The target is arsenate reductase from Alteromonadaceae: MSTAVFYHNPKCSKSRQILAFVREQVEEVKVIEYIKNPRSKLELEDIYKKLDILSTHQMIRDQEDEFSKAGLSETSKDDDVLAAIAKYPRLLERPIVVYKNRAAIGRNLDHVVALLLN

The starting design is a 74-residue minibinder: SNLSPEEQAEERRLRQRFIDLLARILRELMAMLREAERAGASEARIQQIRDIIKTTIDMLNELLDAQAAAEAAQ

Folding the sequences together gives this model.
Amino acid sequence: MSTAVFYHNPKCSKSRQILAFVREQVEEVKVIEYIKNPRSKLELEDIYKKLDILSTHQMIRDQEDEFSKAGLSETSKDDDVLAAIAKYPRLLERPIVVYKNRAAIGRNLDHVVALLLN
Amino acid sequence: SNLSPEEQAEERRLRQRFIDLLARILRELMAMLREAERAGASEARIQQIRDIIKTTIDMLNELLDAQAAAEAAQ
């Protein structure tokens, strides 16, 4: 029996909707409220690896005030982006679902279903 | 939409019921697909189940997007 890990922001409606959906599909869901319990850079690196995306710029909310506050730009390197997210958790794109050593950014159900079917 | 607050709340409740129903249907379809693959079902049968899953996902995406937009507007 595999457990899904769900990186959740309860103030985000999309995060709440996708969490409810994932709970319908998987028996055990570990919910991490990453704003209240900030994730380390090492954990964020692990999430990045599991997401298998081209750049950490795809997992960061660059429209948040914290983006400029952290000194980031569109050309910032992955290491700096991950460090900024560790320092300013609101920068993490959400929700993120981890399942069977892979992950998806759950802004759209397509990616979540593809993840859960593997 | 220029719906009253009460009408907006009812619309959100009805949409949520459809979301819940479709989510349960999708769970069953996903279980059907896993069983079909485990049992070595034909490629045609597996593709038929995948097509139904895709249609269900498309319906859910539209409902989930509408629900998120409605919540942001309140």

The binder lays two helices across a mostly helical site. Its Leu26, Met30, Leu33, Ile57, Leu60 and Leu64 cover a hydrophobic patch formed by the target's Phe21, Leu109, Val113 and Leu117. Around that patch, the target offers polar and charged side chains, including Lys14, Arg16, Gln17, Glu24, Gln25 and Asp110.

Every structure and outcome here is computed, not measured. Each step mutates the best design so far, called the baseline, and only improvements carry forward.

The first step changes glutamine 67 to isoleucine on helix 2, where the glutamine just grazes the target's Gln17. The binder ends up with about the same predicted binding as before. Isoleucine also only grazes Gln17, so its hydrophobic surface probably finds little to cover. The starting design remains the baseline.

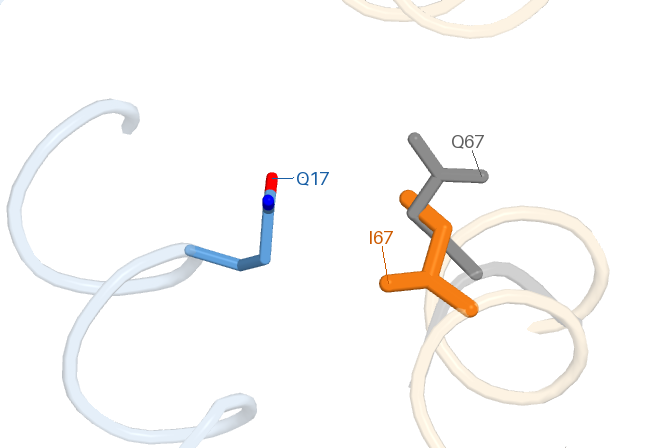
Glutamine 67 to isoleucine beside the target's Gln17, with the old side chain in gray, the new one in orange and the target residue in blue. Only one of the repeated predictions is pictured each time, with dashes for its possible hydrogen bonds; the text counts only contacts that most of the models share.

Next comes leucine 64 to arginine, at a helix 2 position that rests against the target's Gln17 and Leu109. Binding drops sharply, per the model. No reliable pose emerges, so there are no new contacts to inspect, but a long, positive side chain may be hard to accommodate between Leu109 and the target's positive Lys14.

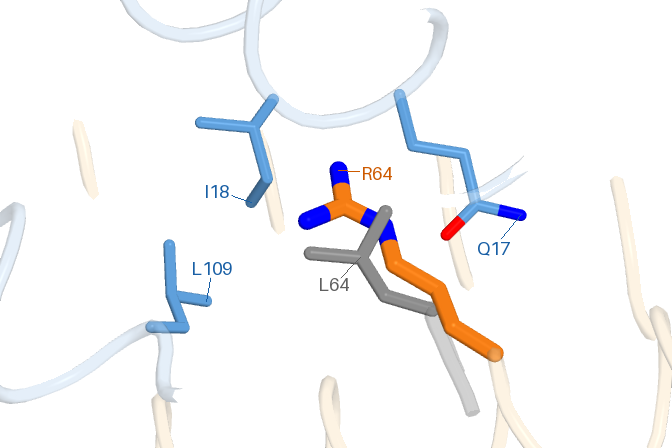
Leucine 64 to arginine, with the target's Gln17, Ile18 and Leu109.

Asparagine 61 to phenylalanine replaces a helix 2 residue that hydrogen-bonds to the target's Asn108, Asp110 and the backbone of Leu109. With phenylalanine in place, the binder is predicted to fall far short of the baseline, and it cannot be placed on the target with confidence. The ring cannot make those hydrogen bonds and is probably too large for the space.

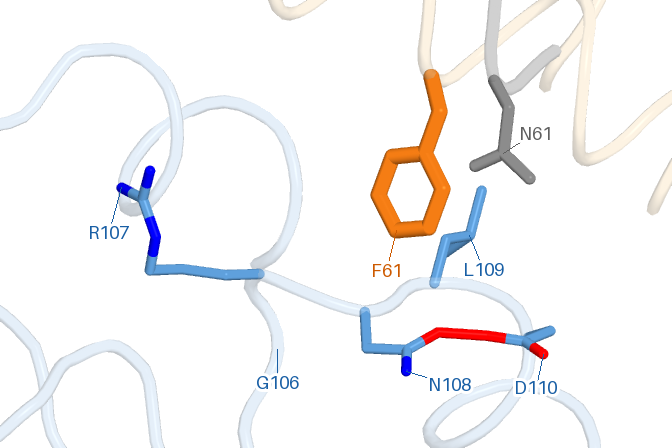
Asparagine 61 to phenylalanine, with the target's Gly106 through Asp110.

Back at the position touching the target's Gln17 and Leu109, the mutation is leucine 64 to glutamine. The modelled interaction keeps the strength of the baseline. Glutamine lies against Gln17 and adds a backbone hydrogen bond with it, while the Leu109 contact goes, as does the bond from binder Asn61 to that residue's backbone. Polarity seems tolerable here, which suggests that arginine's trouble is its charge or length.

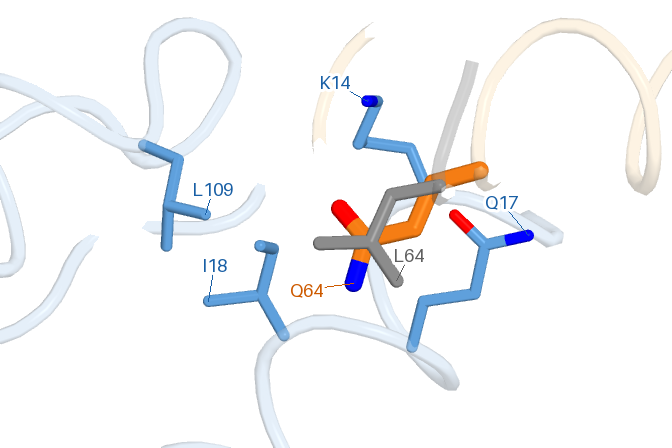
Leucine 64 to glutamine, with the target's Lys14, Gln17, Ile18 and Leu109.

Lysine 54 to tyrosine alters a helix 2 residue that forms a salt bridge with the target's Asp110. Predicted binding ends up about where it was. Tyrosine makes no lasting contact with the target, so the bridge appears to be worth little, as is common for ion pairs exposed to water.

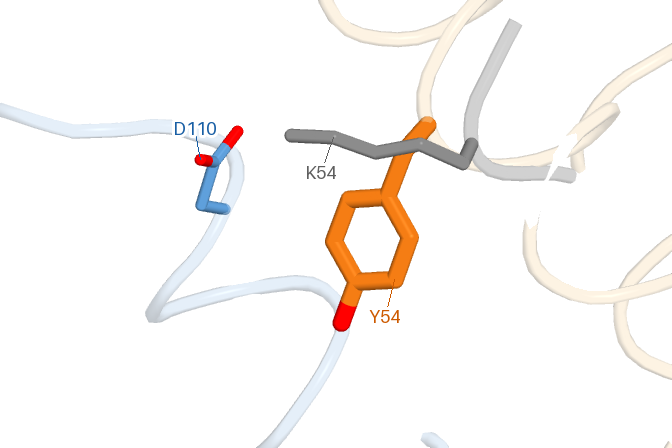
Lysine 54 to tyrosine, with the target's Asp110.

On helix 1, methionine 30 to valine changes a side chain that reaches the target's Gln25, Val113 and Leu117. Computed binding falls, and the variant has no dependable pose. Valine is probably too short to span the same surface, and its branched shape is less suited to a helix.

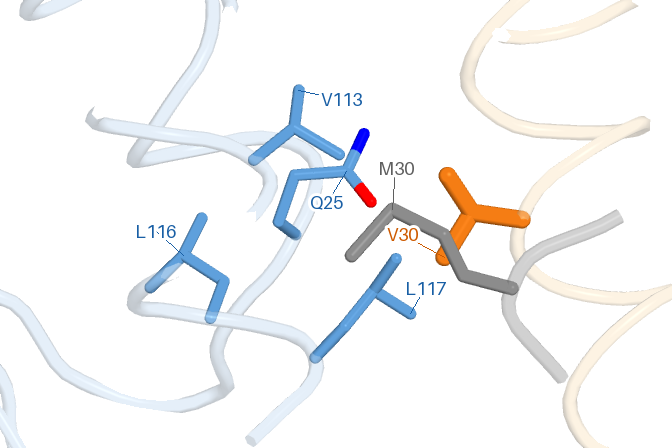
Methionine 30 to valine, with the target's Gln25, Val113, Leu116 and Leu117.

Glutamate 11 to isoleucine sits early in helix 1, where the glutamate has no consistent contact with the target. With this mutation, the binder far outperforms the baseline in the prediction, and Ile11 carries forward. Isoleucine stays clear of the target too, although binder Gln67 gains a hydrogen bond to the target's Gln17. The contacts don't explain so large a gain; an effect on the binder's own fold is one possibility.

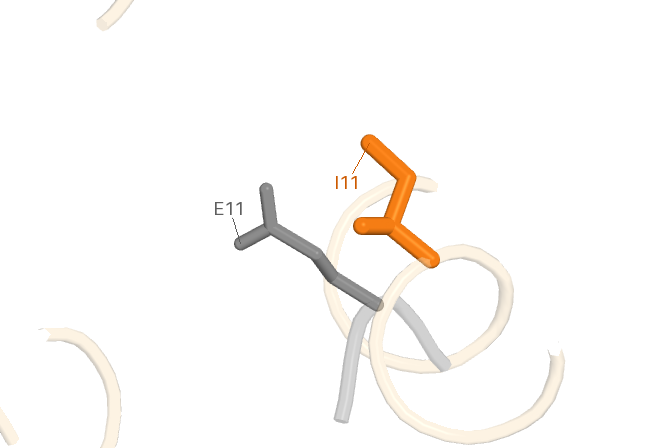
Glutamate 11 to isoleucine, with no target residue close enough to draw.

Isoleucine 57 to leucine reshapes a helix 2 side chain that now sits against the target's Leu109, Asp110 and Val113. The predicted interaction loses strength against the baseline. Leucine touches the same residues, so the contacts alone give no reason. Perhaps isoleucine's branching fits this surface more closely.

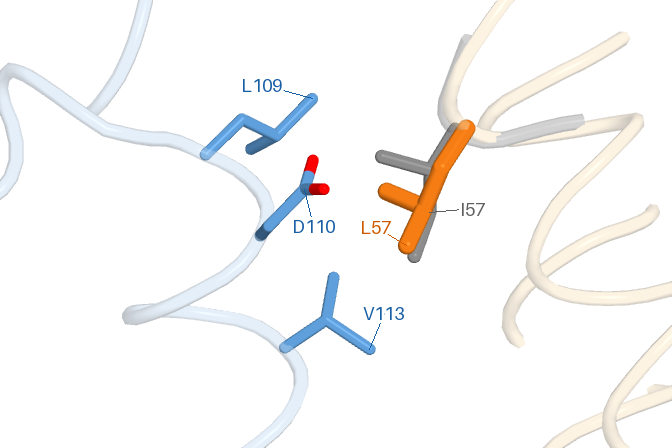
Isoleucine 57 to leucine, with the target's Leu109, Asp110 and Val113.

Arginine 24 to serine shortens a helix 1 residue that only brushes the target's Glu24. The binder ends up with weaker predicted binding. Serine has no stable target contact, and nearby backbone hydrogen bonds disappear, between binder Ala23 and target Gln25 and between binder Arg27 and target Glu24. Arginine may help position this stretch through charge attraction or by favoring a helix.

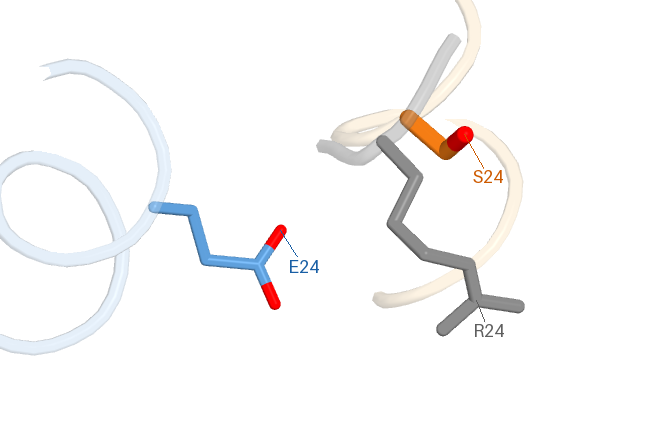
Arginine 24 to serine, with the target's Glu24.

The next step combines arginine 34 to asparagine on helix 1 with isoleucine 53 to tyrosine and lysine 54 to isoleucine on helix 2. The old residues respectively hydrogen-bond to the target's Leu116 backbone, graze its Val113 and pair with its Asp110. Binding drops steeply, per the model.

Asn34 now bonds to the target's Asn118, Tyr53 leans on its Val113, and Ile54 has no steady partner. The pose also shifts, pulling binder Leu26 off the target's Phe21 and breaking the backbone hydrogen bonds involving binder Ala23 and Arg27. The bulky tyrosine could be acting as a wedge, but no single mutation can be blamed.

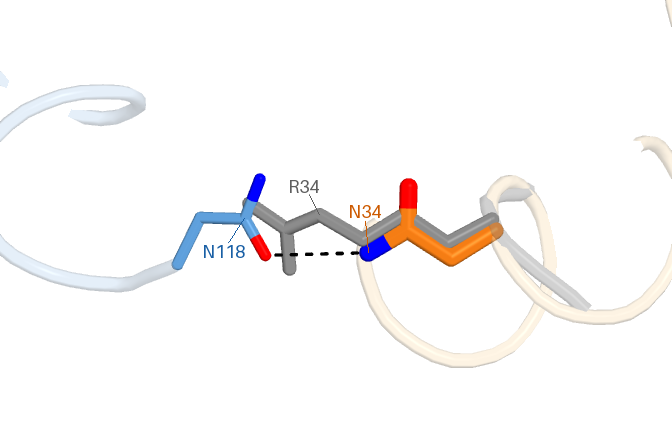
Arginine 34 to asparagine beside the target's Asn118, with the old binder overlaid on the new pose.

Glutamine 67 to asparagine trims the side chain that now hydrogen-bonds to the target's Gln17. With asparagine in place, the binder is predicted to underperform the baseline. The new residue only skims Gln17, probably because a chain shorter by one carbon leaves its amide out of reach.

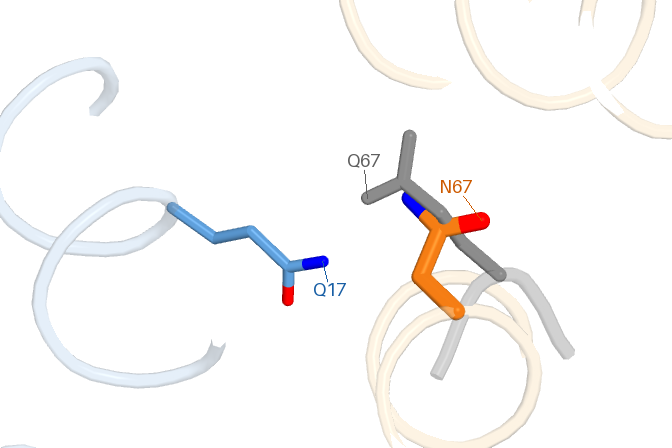
Glutamine 67 to asparagine, with the target's Gln17.

Alanine 23 to glutamate, leucine 64 to tyrosine and glutamate 71 to aspartate arrive together. In the baseline, Ala23 meets the target's Phe21 and Gln25, Leu64 meets its Gln17, and Glu71 lightly touches its Ser13 and Arg16. The modelled interaction loses a great deal of strength.

Glu23 and Tyr64 still lie against Phe21 and Gln17 but lose their backbone hydrogen bonds, and Asp71 grazes only Ser13. Binder Gln67 also loses its bond to Gln17. A charge beside the Phe21 ring and crowding at position 64 are both plausible causes, and this step cannot separate them.

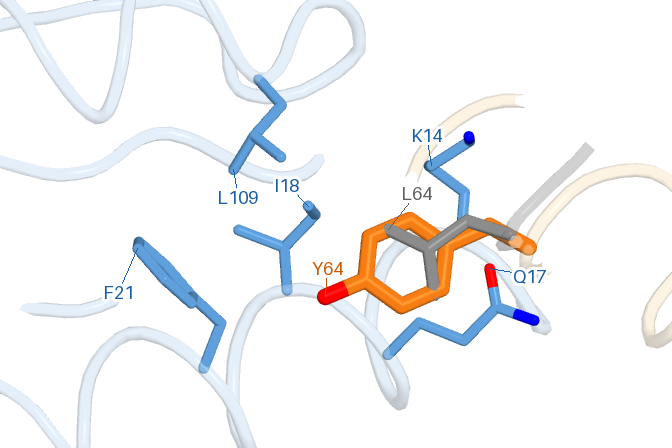
Leucine 64 to tyrosine, with the target's Lys14, Gln17, Ile18, Phe21 and Leu109.

Arginine 27 to isoleucine replaces a helix 1 residue that holds the target's Glu24 by a salt bridge and a hydrogen bond to its backbone. The binder ends up binding better in the prediction, and Ile27 joins Ile11 in the baseline.

Isoleucine nestles against the target's Phe21 and Glu24. Elsewhere, binder Gln16 gains a hydrogen bond to target Gln17, binder Met30 trades target Leu116 for Gln25, and the backbone hydrogen bonds at binder positions 23 and 64 go. Covering the aromatic ring seems to be worth more than the polar contacts given up.

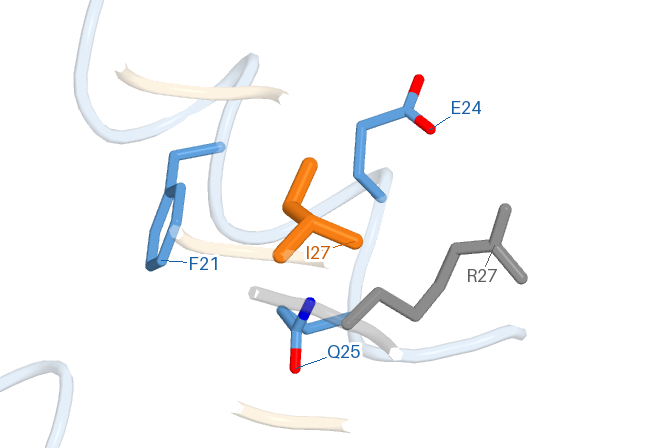
Arginine 27 to isoleucine, with the target's Phe21, Glu24 and Gln25.

Aspartate 51 to arginine reverses a helix 2 charge that has no regular partner on the target. Computed binding holds steady. Arginine finds no partner either, which likely explains the result. Binder Leu26 and Asn61 pick up contacts with the target's Leu109, but the baseline stays as it is.

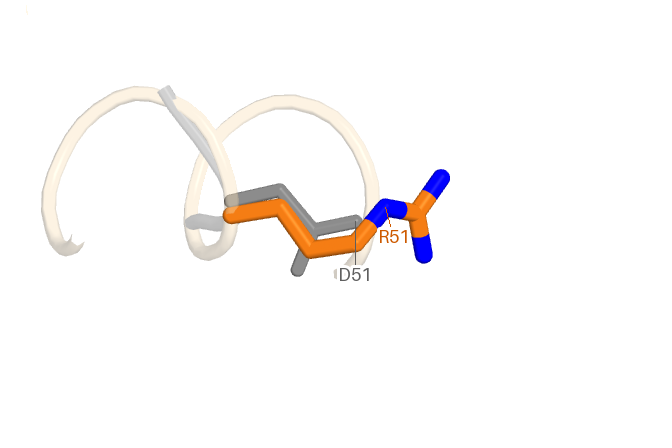
Aspartate 51 to arginine, with no target residue near enough to show.

Glutamine 8 to arginine adds a charge near the start of helix 1, also away from the interface. With it in place, the binder matches the baseline in the model. Arginine stays out of contact, and the same additions at the target's Leu109 appear, again without a clear benefit.

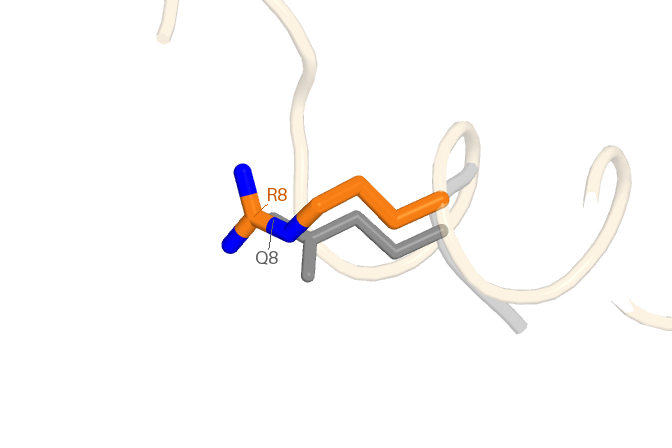
Glutamine 8 to arginine, with no target residue within drawing range.

Another step combines isoleucine 27 to asparagine, aspartate 65 to glutamate and alanine 68 to threonine. Ile27 covers the target's Phe21 and Glu24, while on helix 2, Asp65 pairs with the target's Lys14 and Ala68 brushes its Ser13. The predicted interaction is far weaker than the baseline's.

Asn27 still touches Phe21 and hydrogen-bonds to the target's Gln25, Glu65 keeps the salt bridge, and Thr68 makes only glancing contact with Ser13 and Lys14. Poorer hydrophobic cover for Phe21 may contribute, as may threonine's low preference for helices, but neither is tested alone.

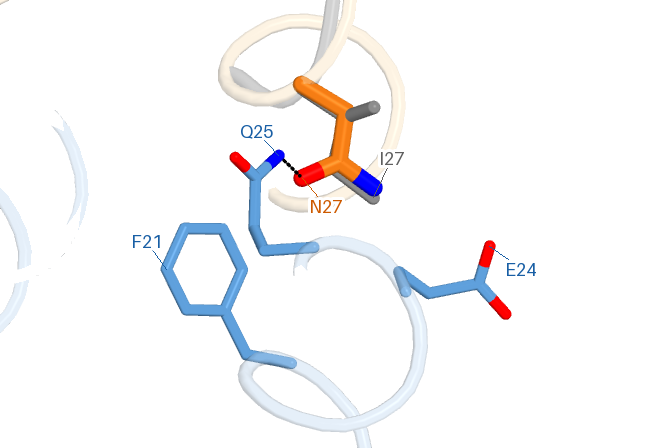
Isoleucine 27 to asparagine, with the target's Phe21, Glu24 and Gln25.

Arginine 34 to lysine changes a residue that lies along the target's Leu117 and hydrogen-bonds to the backbone of its Leu116. Expected binding ends up about the same. Lysine keeps the Leu117 contact without the hydrogen bond, suggesting that the bond adds little. Arg34 stays in the baseline.

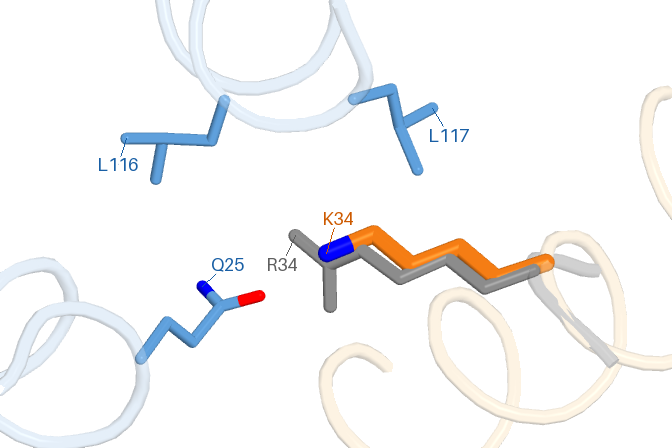
Arginine 34 to lysine, with the target's Gln25, Leu116 and Leu117.

Next door, leucine 33 to alanine changes another residue that rests on the target's Leu117. Binding drops, per the model. Alanine makes no sustained contact, probably leaving this end of the hydrophobic patch less well covered.

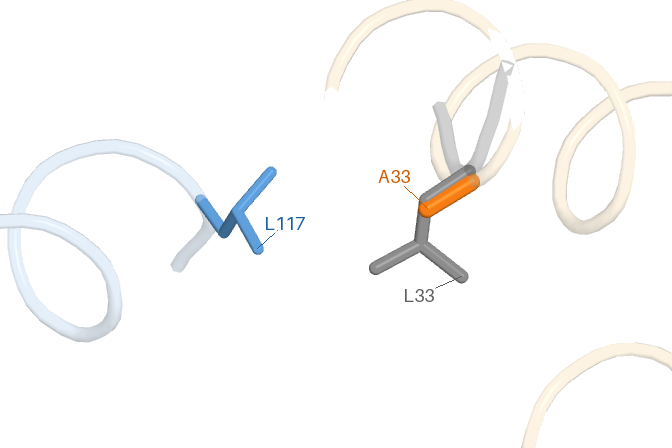
Leucine 33 to alanine, with the target's Leu117.

Alanine 23 to phenylalanine, alanine 68 to glutamate and alanine 70 to glutamate come as a set. Ala23 now only grazes the target's Phe21, Ala68 brushes its Ser13, and Ala70 has no steady contact. With these mutations, the binder is predicted to outperform the baseline, and all three are kept.

Phe23 presses against the target's Phe21 and Leu109. Glu68 lies along the target's Lys14 and forms salt bridges with it and Arg94, while Glu70 stays off the interface. Binder Asn61 and Glu71 also gain hydrogen bonds, to the Leu109 backbone and Ser13 respectively. Both fuller hydrophobic packing and better charge pairing could help, though the credit cannot be divided.

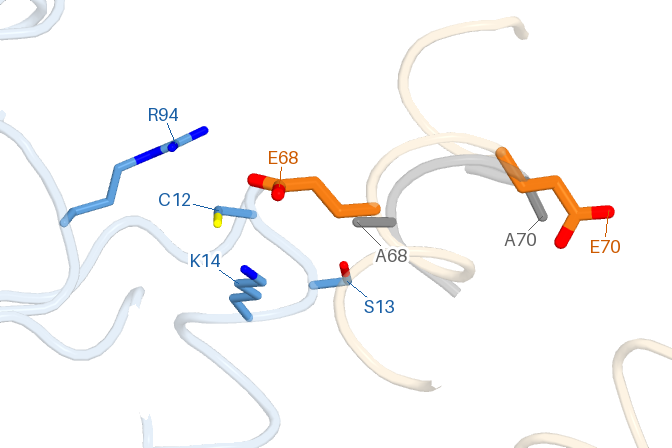
Alanine 68 to glutamate and alanine 70 to glutamate, with the target's Cys12, Ser13, Lys14 and Arg94.

That step gives the best design overall, carrying Ile11, Phe23, Ile27, Glu68 and Glu70. It is predicted to bind far better than the starting design, and its interface is modelled with confidence.

Its sequence is: SNLSPEEQAEIRRLRQRFIDLLFRILIELMAMLREAERAGASEARIQQIRDIIKTTIDMLNELLDAQEAEEAAQ

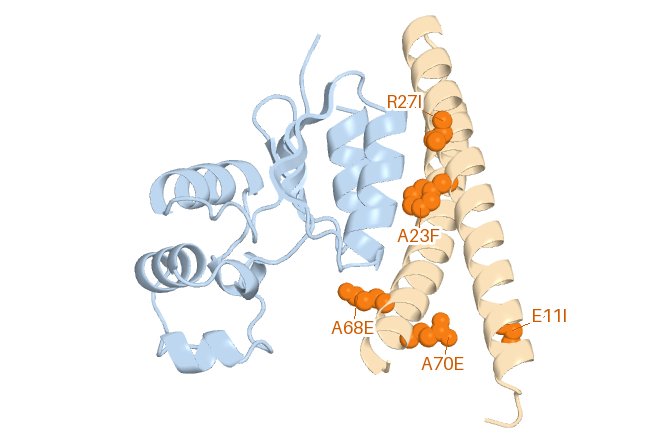
The whole final complex, with the target in pale blue, the binder in pale orange and the side chains that differ from the start as orange spheres.

For this target, the predictions favor broad hydrophobic cover over Phe21, Leu109, Val113 and Leu117. The binder supplies it through Phe23, Leu26, Ile27, Met30 and Leu33 on helix 1, and Ile57 and Leu60 on helix 2. Reach and shape both seem to count: isoleucine does better than arginine at 27 and leucine at 57, methionine better than valine at 30, and leucine better than alanine at 33.

Around the patch, the favored design has polar side chains long enough to meet their partners. Binder Asn61 bonds to the target's Asp110 and Leu109 backbone, Gln67 reaches its Gln17, and the acidic Asp65, Glu68 and Glu71 face its basic Lys14, Arg94 and Arg16. Away from the interface, isoleucine is strongly favored over glutamate at binder position 11, for reasons the contacts leave open.

The predictions argue against shrinking the binder's hydrophobic residues at 30 and 33, or placing serine at 24, phenylalanine at 61, arginine at 64 or asparagine at 67. They are more forgiving at positions 8, 34, 51 and 54, where the single mutations tried leave predicted binding about the same.